The target was a putative lipoprotein from Leptonema, possibly a single domain of it. Its site was largely helical, with hydrophobic side chains interspersed among polar and charged ones.

Target sequence: MARILVLAILTLLFTACHDPVEQKCLKICDKVVQCAASDQGAELQTRVRISCMDGCTIHQADILECYNENMECETLGKCMFNAIMSQY

The binder was an antibody Fv with a heavy chain (HC) and a light chain (LC), each numbered sequentially.

Starting design: VH: QVQLVESGGGLIQPGGSLRLSCAVSGFTVEYYDMTWVRQAPGKGLEWVSVIGLTGDTYYADSVVGRFTISRDNSKNTLYLQMNSLRAEDTAVYYCASTAFVFILGGLLAYWGQGTLVTVSS VL: DIQMTQSPSTLSASVGDRVTITCRASQSIGSKLAWYQQKPGKAPKLLIYDASSLVSGVPSRFSGSGSGTEFTLTISSLQPDDFATYYCQQYYSGPSLTFGQGTKVDIK

A model of the two together, with the target as the first chain:
């Protein structure tokens, strides 16, 4: 269990360090979790992060056209939704 | 590209059973709330069921006890098992989803084309 | 459940007309209201969310307004492509989602 988790974490860190799209989405999705699930348990926070990463990595270029790290949570939600829908 | 494709509809007699499938590509079913919405011929939209990202399931009063929503994450597919079918269950059944659970909870951004279920003697 | 009531059920209008559709919630839903357009034989299409926010690619002649219990969809200058049925939907309180009964817009 712990050995498998450590190997998986190290593999993800190597991939993340060499992928600028993933790095930007990790920061965006940290804020999404903070907006959506900061008062929730770790399982729900993890699932929200994974859901955010799934959408963000596909639509990152459009999200970055409106994204600002100081955005209010509601404005962030609209930014990400509009970016995702612009390709639909 | 996101795509939702329903299948499994058809003609069935009252009391019969059908299982609808919704094959999903472009996102991972496990990480989103997945919803069934139906529309009887010439009528409006009626929410039927949702399965949340934590696996919790919820149903409209009109179908509770008869319908079961489920998913197979390995096949990226949503299901609706419909038992004890009645004439009033005749409808086009749509699967639908939102892009993000937190911000878009309850918004149905992605829709399939629908599959027709006809319950008739 | 939160009941959603649309009016009118059907309306007829000419190209160029301003069209207004009203949606009422049985209790306050804040701004958590969506509008969908559905053309015959097609799945619904999300037009507006959060009462007034247009989905990307939706023509600017569509607008939404309202909060609390009263909401309005406006088409400022009706076009032939706008022949459709329109549904409001609350997403304030889950897990159940409730739709209005629909408003059919017939174009003369």
């Amino acid at each position: 269990m712990a050995r498998i988790l450590v190997l998986a974490i190290l593999t993800l860190l190597f991939t993340a360090c060499h992928d600028p799209v993933e790095q930007k989405c990790l920061k965006i999705c940290d804020k999404v979790v903070q907006c959506a699930a900061s008062d929730q348990g770790a399982e729900l926070q993890t699932r929200v992060r994974i859901s955010c990463m799934d959408g963000c990595t596909i639509h990152q270029a459009d999200i970055l056209e409106c994204y600002n790290e100081n955005m209010e949570c509601e404005t962030l939600g609209k930014c990400m939704f509009n970016a995702i829908m612009s390709q639909y | 590209q996101v795509q939702l494709v329903e299948s499994g509809g058809g003609l069935i007699q009252p009391g019969g059973s059908l299982r609808l499938s919704c094959a999903v590509s472009g996102f991972t079913v496990e990480y989103y709330d997945m919803t069934w919405v139906r529309q009887a011929p010439g009528k409006g939209l009626e929410w039927v069921s949702v399965i949340g990202l934590t696996g919790d399931t919820y149903y409209a009063d009109s179908v509770v006890g008869r319908f079961t929503i489920s998913r197979d994450n390995s096949k990226n597919t949503l299901y609706l098992q419909m038992n004890s079918l009645r004439a009033e269950d005749t409808a086009v059944y749509y699967c639908a989803s939102t892009a993000f659970v937190f911000i878009l909870g309850g918004l149905l951004a992605y829709w399939g084309q629908g599959t027709l279920v006809t319950v008739s003697s | 459940d939160i009941q959603m009531t649309q009016s009118p059920s059907t309306l007829s209008a000419s190209v160029g007309d301003r069209v207004t559709i009203t949606c009422r919630a049985s209790q306050s839903i804040g701004s958590k209201l969506a509008w969908y357009q559905q053309k015959p034989g097609k799945a619904p299409k999300l037009l507006i969310y959060d009462a007034s926010s247009l989905v990307s690619g939706v023509p600017s002649r569509f607008s939404g307004s309202g909060s609390g219990t009263e909401f309005t969809l406006t088409i400022s200058s009706l076009q032939p492509d706008d022949f459709a049925t329109y549904y409001c939907q609350q997403y304030y309180s889950g897990p159940s989602l409730t739709f209005g009964q629909g408003t059919k817009v017939d174009i003369k």

All structures and binding outcomes here were computed predictions, not measurements. Each variant was made from the best design so far, called the current lead, and compared with it.

## Variant 1: HC A109L

The HC A109L variant seemed, by prediction, to bind less strongly than the starting design, which remained the current lead. Neither could be placed reliably on the target, so contacts could not explain the effect of this CDR-H3 change.

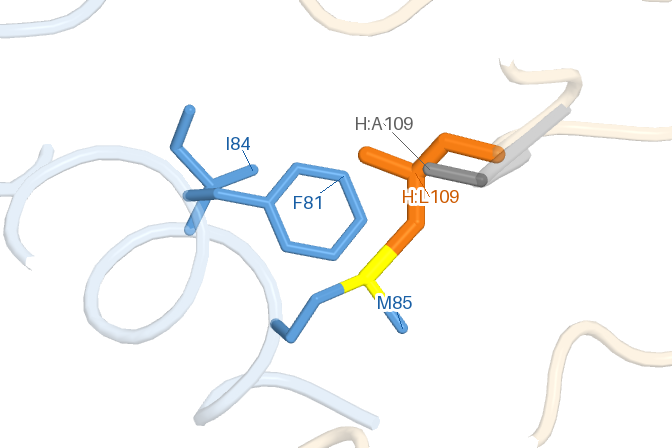
HC A109L is shown with the old side chain gray, the new one orange, and target Phe81, Ile84 and Met85 blue. In every panel, a dashed line is a polar contact in that particular model; the text goes by what most predictions agree on, which may be fewer bonds.

## Variant 2: HC Y32H/I103F/L104F

Next came HC Y32H/I103F/L104F. It greatly helped predicted binding and became the current lead, with a defined pose that the start had lacked. In CDR-H3, HC Phe103 lay against target Cys35, Cys73 and Gly77, and HC Phe104 against target Gly77, Lys78 and Phe81. In CDR-H1, HC His32 only grazed target Asp54. Glycine leaves a helix surface open, which may have suited the flat rings, but no single change could be credited.

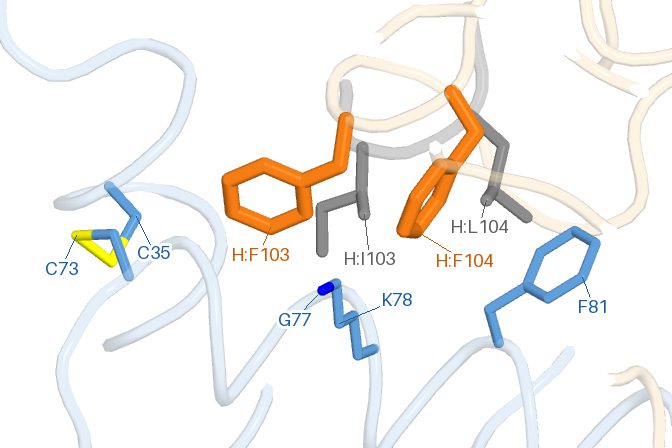
HC I103F/L104F is shown with target Cys35, Cys73, Gly77, Lys78 and Phe81.

## Variant 3: HC A109L with LC Y49F

For HC A109L with LC Y49F, the computed verdict was a severely impaired binder. HC Ala109 had touched target Phe81 and Met85, while framework LC Tyr49 had rested on target Phe81 and hydrogen-bonded to target Asn82. Phenylalanine lacks tyrosine's hydroxyl, but this variant had no reliable pose to inspect.

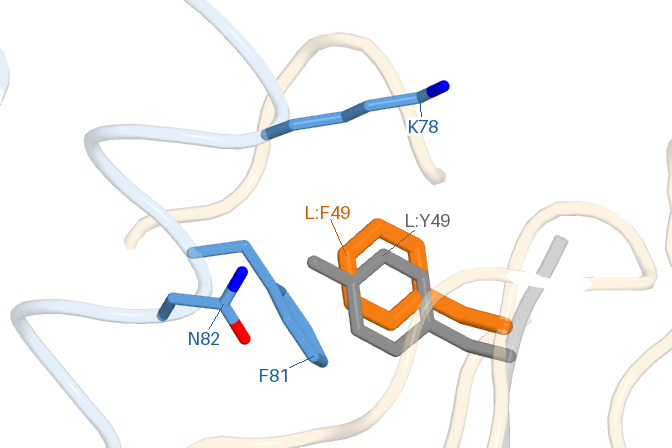
LC Y49F is shown with target Lys78, Phe81 and Asn82.

## Variant 4: HC A109L

The predicted affinity of HC A109L alone, set against the current lead, came out far behind. Leucine was enough to lose the defined pose. Since every variant carrying it fared worse, the space beside target Phe81 and Met85 probably fitted alanine with little room to spare.

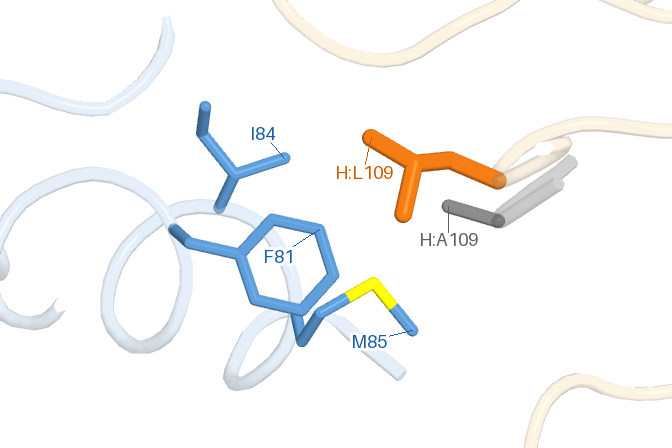
HC A109L is shown with target Phe81, Ile84 and Met85.

## Variant 5: HC F100L

Relative to the current lead, HC F100L was predicted to favor complex formation, and it was carried forward. In CDR-H3, phenylalanine had contacted target Val32, Cys52, Met80 and Ile84; leucine settled on target Met80 and Phe81. Its neighbors also changed partners: HC Phe102 traded target Ala36 for Ser51 and Cys52, and HC Phe103 traded target Cys73 for Val32. The smaller hydrophobic residue may have let the loop seat better.

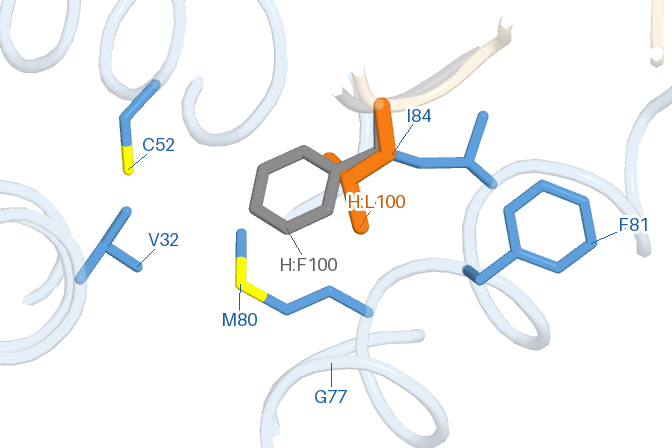
HC F100L is shown with target Val32, Cys52, Met80, Phe81 and Ile84.

## Variant 6: HC E30K with LC L54F

Here HC E30K with LC L54F was examined. Modeled binding was sharply diminished. HC Glu30 in CDR-H1 had held target Arg47 through a salt bridge and a backbone hydrogen bond. Lysine made no lasting contact, and HC Tyr31 also lost its packing against that arginine. LC position 54 only brushed target Asn82 either way, making the charge reversal the likelier cause.

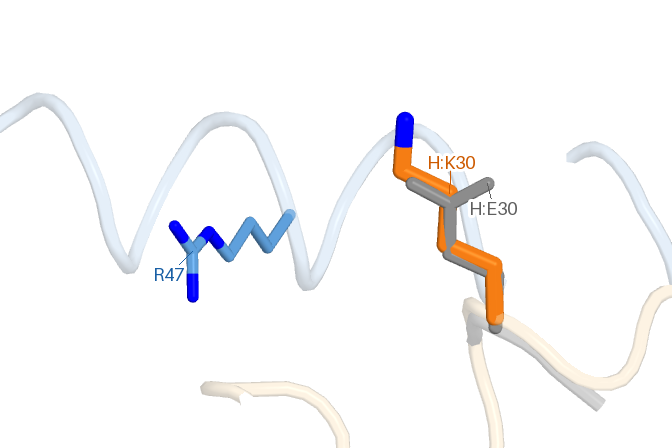
HC E30K is shown with target Arg47.

## Variant 7: HC F103L

The HC F103L variant was predicted to bind about as strongly as the current lead and was not kept. Phenylalanine had covered target Val32, Cys35, Leu76 and Gly77, whereas leucine met target Glu74. HC Phe102 moved from target Val48, Ser51 and Cys52 to Cys35, Ala36 and Cys73, perhaps compensating for the missing ring.

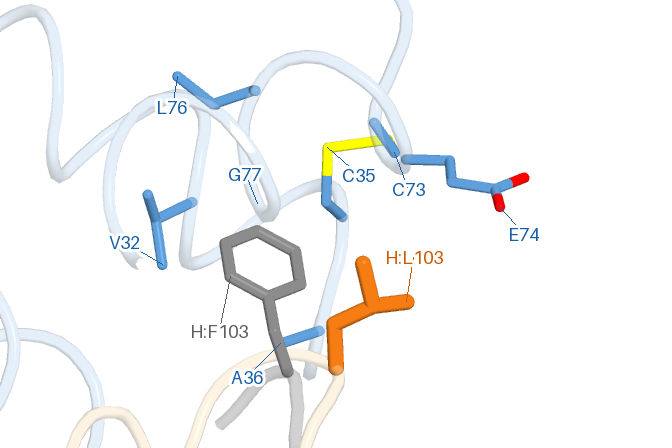
HC F103L is shown with target Val32, Cys35, Glu74, Leu76 and Gly77.

## Variant 8: HC Y31G/L100W

HC Y31G/L100W came next. It badly hurt predicted binding, leaving no dependable pose. HC Tyr31 had lain across target Arg47, Ile50 and Ser51, and HC Leu100 against target Met80 and Phe81. Glycine removed a packing surface and tryptophan added bulk where shrinking had helped; either could have been responsible.

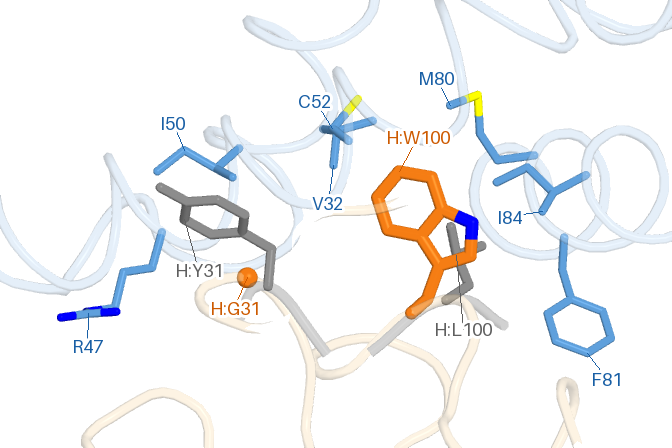
HC Y31G/L100W is shown with target Arg47, Ile50, Met80 and Phe81.

## Variant 9: HC F103V with LC D50N

The computed verdict on HC F103V with LC D50N was a much poorer binder. Of the ring's contacts, valine kept only target Gly77. LC Asp50 in CDR-L2 had formed a salt bridge with target Lys78, despite lying near the negative target Glu74. Neutral asparagine lost the bridge and merely grazed that glutamate. Lost packing and lost charge pairing may both have mattered.

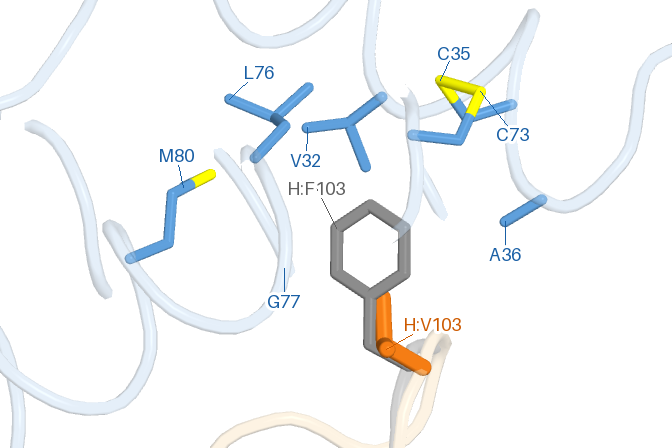
HC F103V is shown with target Val32, Cys35, Leu76 and Gly77.

## Variant 10: HC L107F

The modeled affinity of HC L107F fell far behind that of the current lead. Both side chains at this CDR-H3 position rested on target Phe81, so the contacts did not explain the drop. The larger, rigid ring may have fitted poorly.

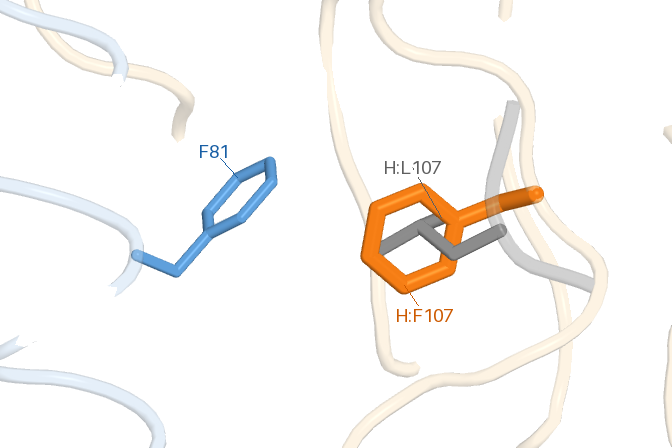
HC L107F is shown with target Phe81.

## Variant 11: HC F104W with LC D50G

Relative to the current lead, HC F104W with LC D50G was predicted to strongly disfavor complex formation. Tryptophan kept phenylalanine's packing partners and added a hydrogen bond to the backbone of target Gly77. Glycine, however, gave up the salt bridge to target Lys78, and LC Ser53 lost its hydrogen bond to that lysine. This again suggested a role for LC Asp50, though it was never changed alone.

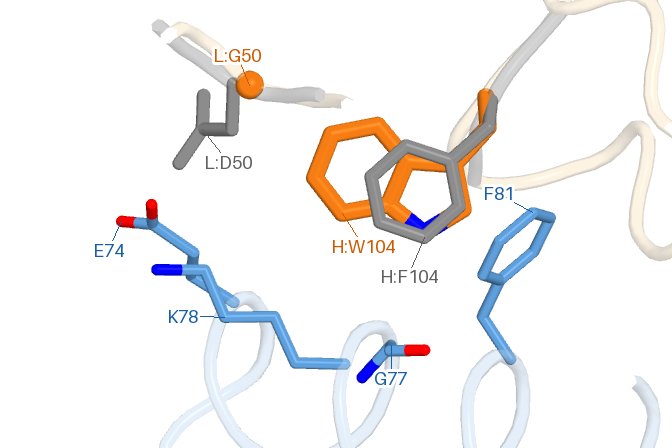
HC F104W and LC D50G are shown with target Glu74, Gly77, Lys78 and Phe81.

## Variant 12: HC Y31D/L53R with LC S56E

When HC Y31D/L53R with LC S56E was examined, computed binding was greatly diminished. HC Asp31 gained a salt bridge to target Arg47 but lost tyrosine's broad packing and backbone hydrogen bond to target Ser51. In CDR-H2, HC Leu53 had packed against target Arg47 and made a backbone hydrogen bond to it; the like-charged arginine hardly touched it. LC Glu56 stayed against target Ser86 but lost serine's hydrogen bond to the backbone of target Asn82. The new charge pair apparently could not repay these losses.

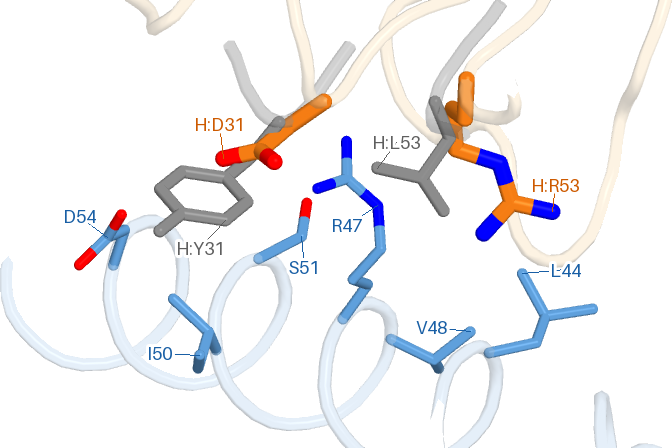
HC Y31D/L53R is shown with target Leu44, Arg47, Val48, Ile50 and Ser51.

## Variant 13: HC F102G with LC L97V

The variant combining HC F102G with LC L97V was predicted to bind more strongly than the current lead and replaced it. HC Phe102 had contacted target Val32, Val48, Ser51 and Cys52, while glycine only skimmed target Ala36. Yet HC Leu100 now reached target Gly77, and HC Val101 reached target Ser51, so glycine's flexibility may have let its neighbors settle. LC position 97 in CDR-L3 made no lasting contact either way, though an indirect contribution remained possible.

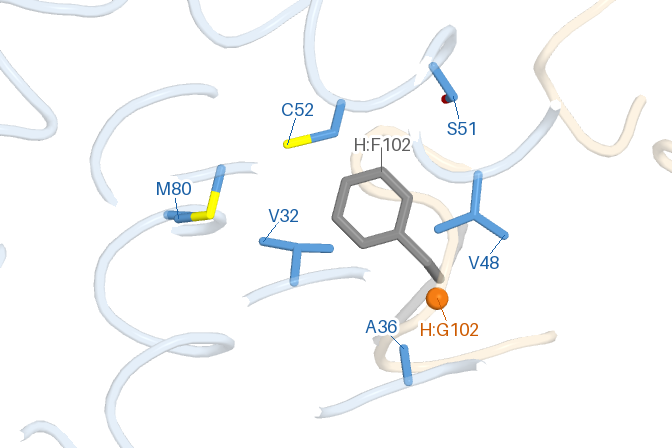
HC F102G is shown with target Val32, Ala36, Val48, Ser51 and Cys52.

## Variant 14: HC T54D

HC T54D followed. It made little difference to predicted binding and was not kept. Both threonine and aspartate at this CDR-H2 position only brushed target Leu44, consistent with a tolerant spot on the rim.

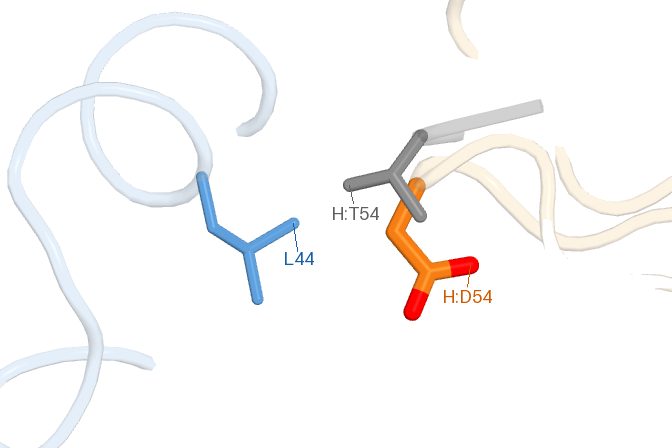
HC T54D is shown with target Leu44.

## Variant 15: HC G52S

For HC G52S, the computed verdict was a roughly equivalent binder, and the current lead stood. Neither residue at this CDR-H2 position engaged the target steadily, and the loop apparently had room for serine.

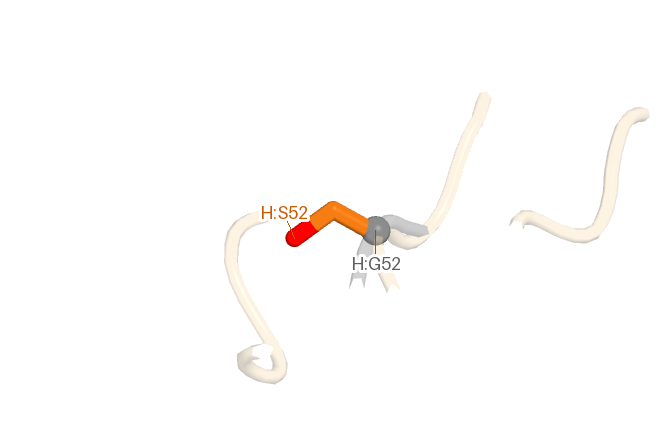
HC G52S is shown with no target residue close enough to draw.

## Variant 16: HC T28S

The predicted affinity of HC T28S came out about even with that of the current lead, which was retained. HC Thr28 in CDR-H1 had hydrogen-bonded to target Asp54, which serine scarcely reached. That bond may have mattered little, or new packing between HC Thr54 and target Leu44 may have offset its loss.

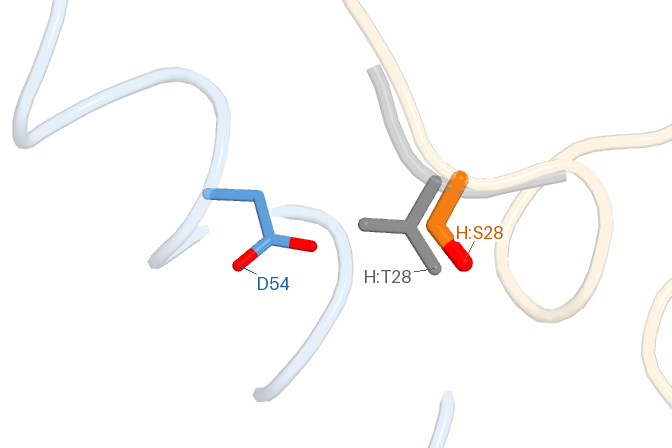
HC T28S is shown with target Asp54.

## The resulting design

Variant 13 was the best overall, with far better predicted binding than the start and a confidently modeled interface. It carried HC Y32H/F100L/F102G/I103F/L104F and LC L97V.

Final design: VH: QVQLVESGGGLIQPGGSLRLSCAVSGFTVEYHDMTWVRQAPGKGLEWVSVIGLTGDTYYADSVVGRFTISRDNSKNTLYLQMNSLRAEDTAVYYCASTALVGFFGGLLAYWGQGTLVTVSS VL: DIQMTQSPSTLSASVGDRVTITCRASQSIGSKLAWYQQKPGKAPKLLIYDASSLVSGVPSRFSGSGSGTEFTLTISSLQPDDFATYYCQQYYSGPSVTFGQGTKVDIK

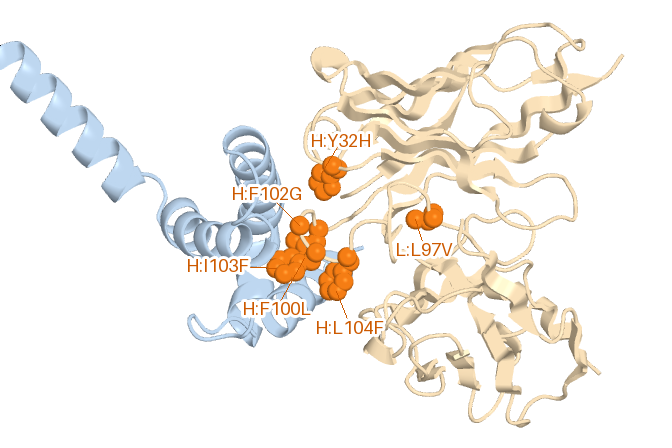
The whole complex is shown with the target pale blue, the binder pale orange, and side chains differing from the start as orange spheres.

## What the target wanted

The predictions favored a hydrophobic CDR-H3 fitted around target Gly77 and Phe81. That meant phenylalanine at HC 103 and 104 (with leucine tolerated at 103 beside HC Phe102), leucine at HC 100 and 107, and alanine at HC 109. Glycine at HC 102 accompanied a further gain.

Around this core, they favored acidic partners for the target's basic residues: HC Glu30 for Arg47 and LC Asp50 for Lys78. HC Tyr31 and Leu53 supplied packing against target Arg47. The evidence for these outer positions came only from combined changes, while HC 28, 52 and 54 each tolerated the small substitution tried.

The predictions argued against extra bulk at HC 100, 107 and 109, against removing or reversing those acidic charges, and against trading broad packing for a salt bridge.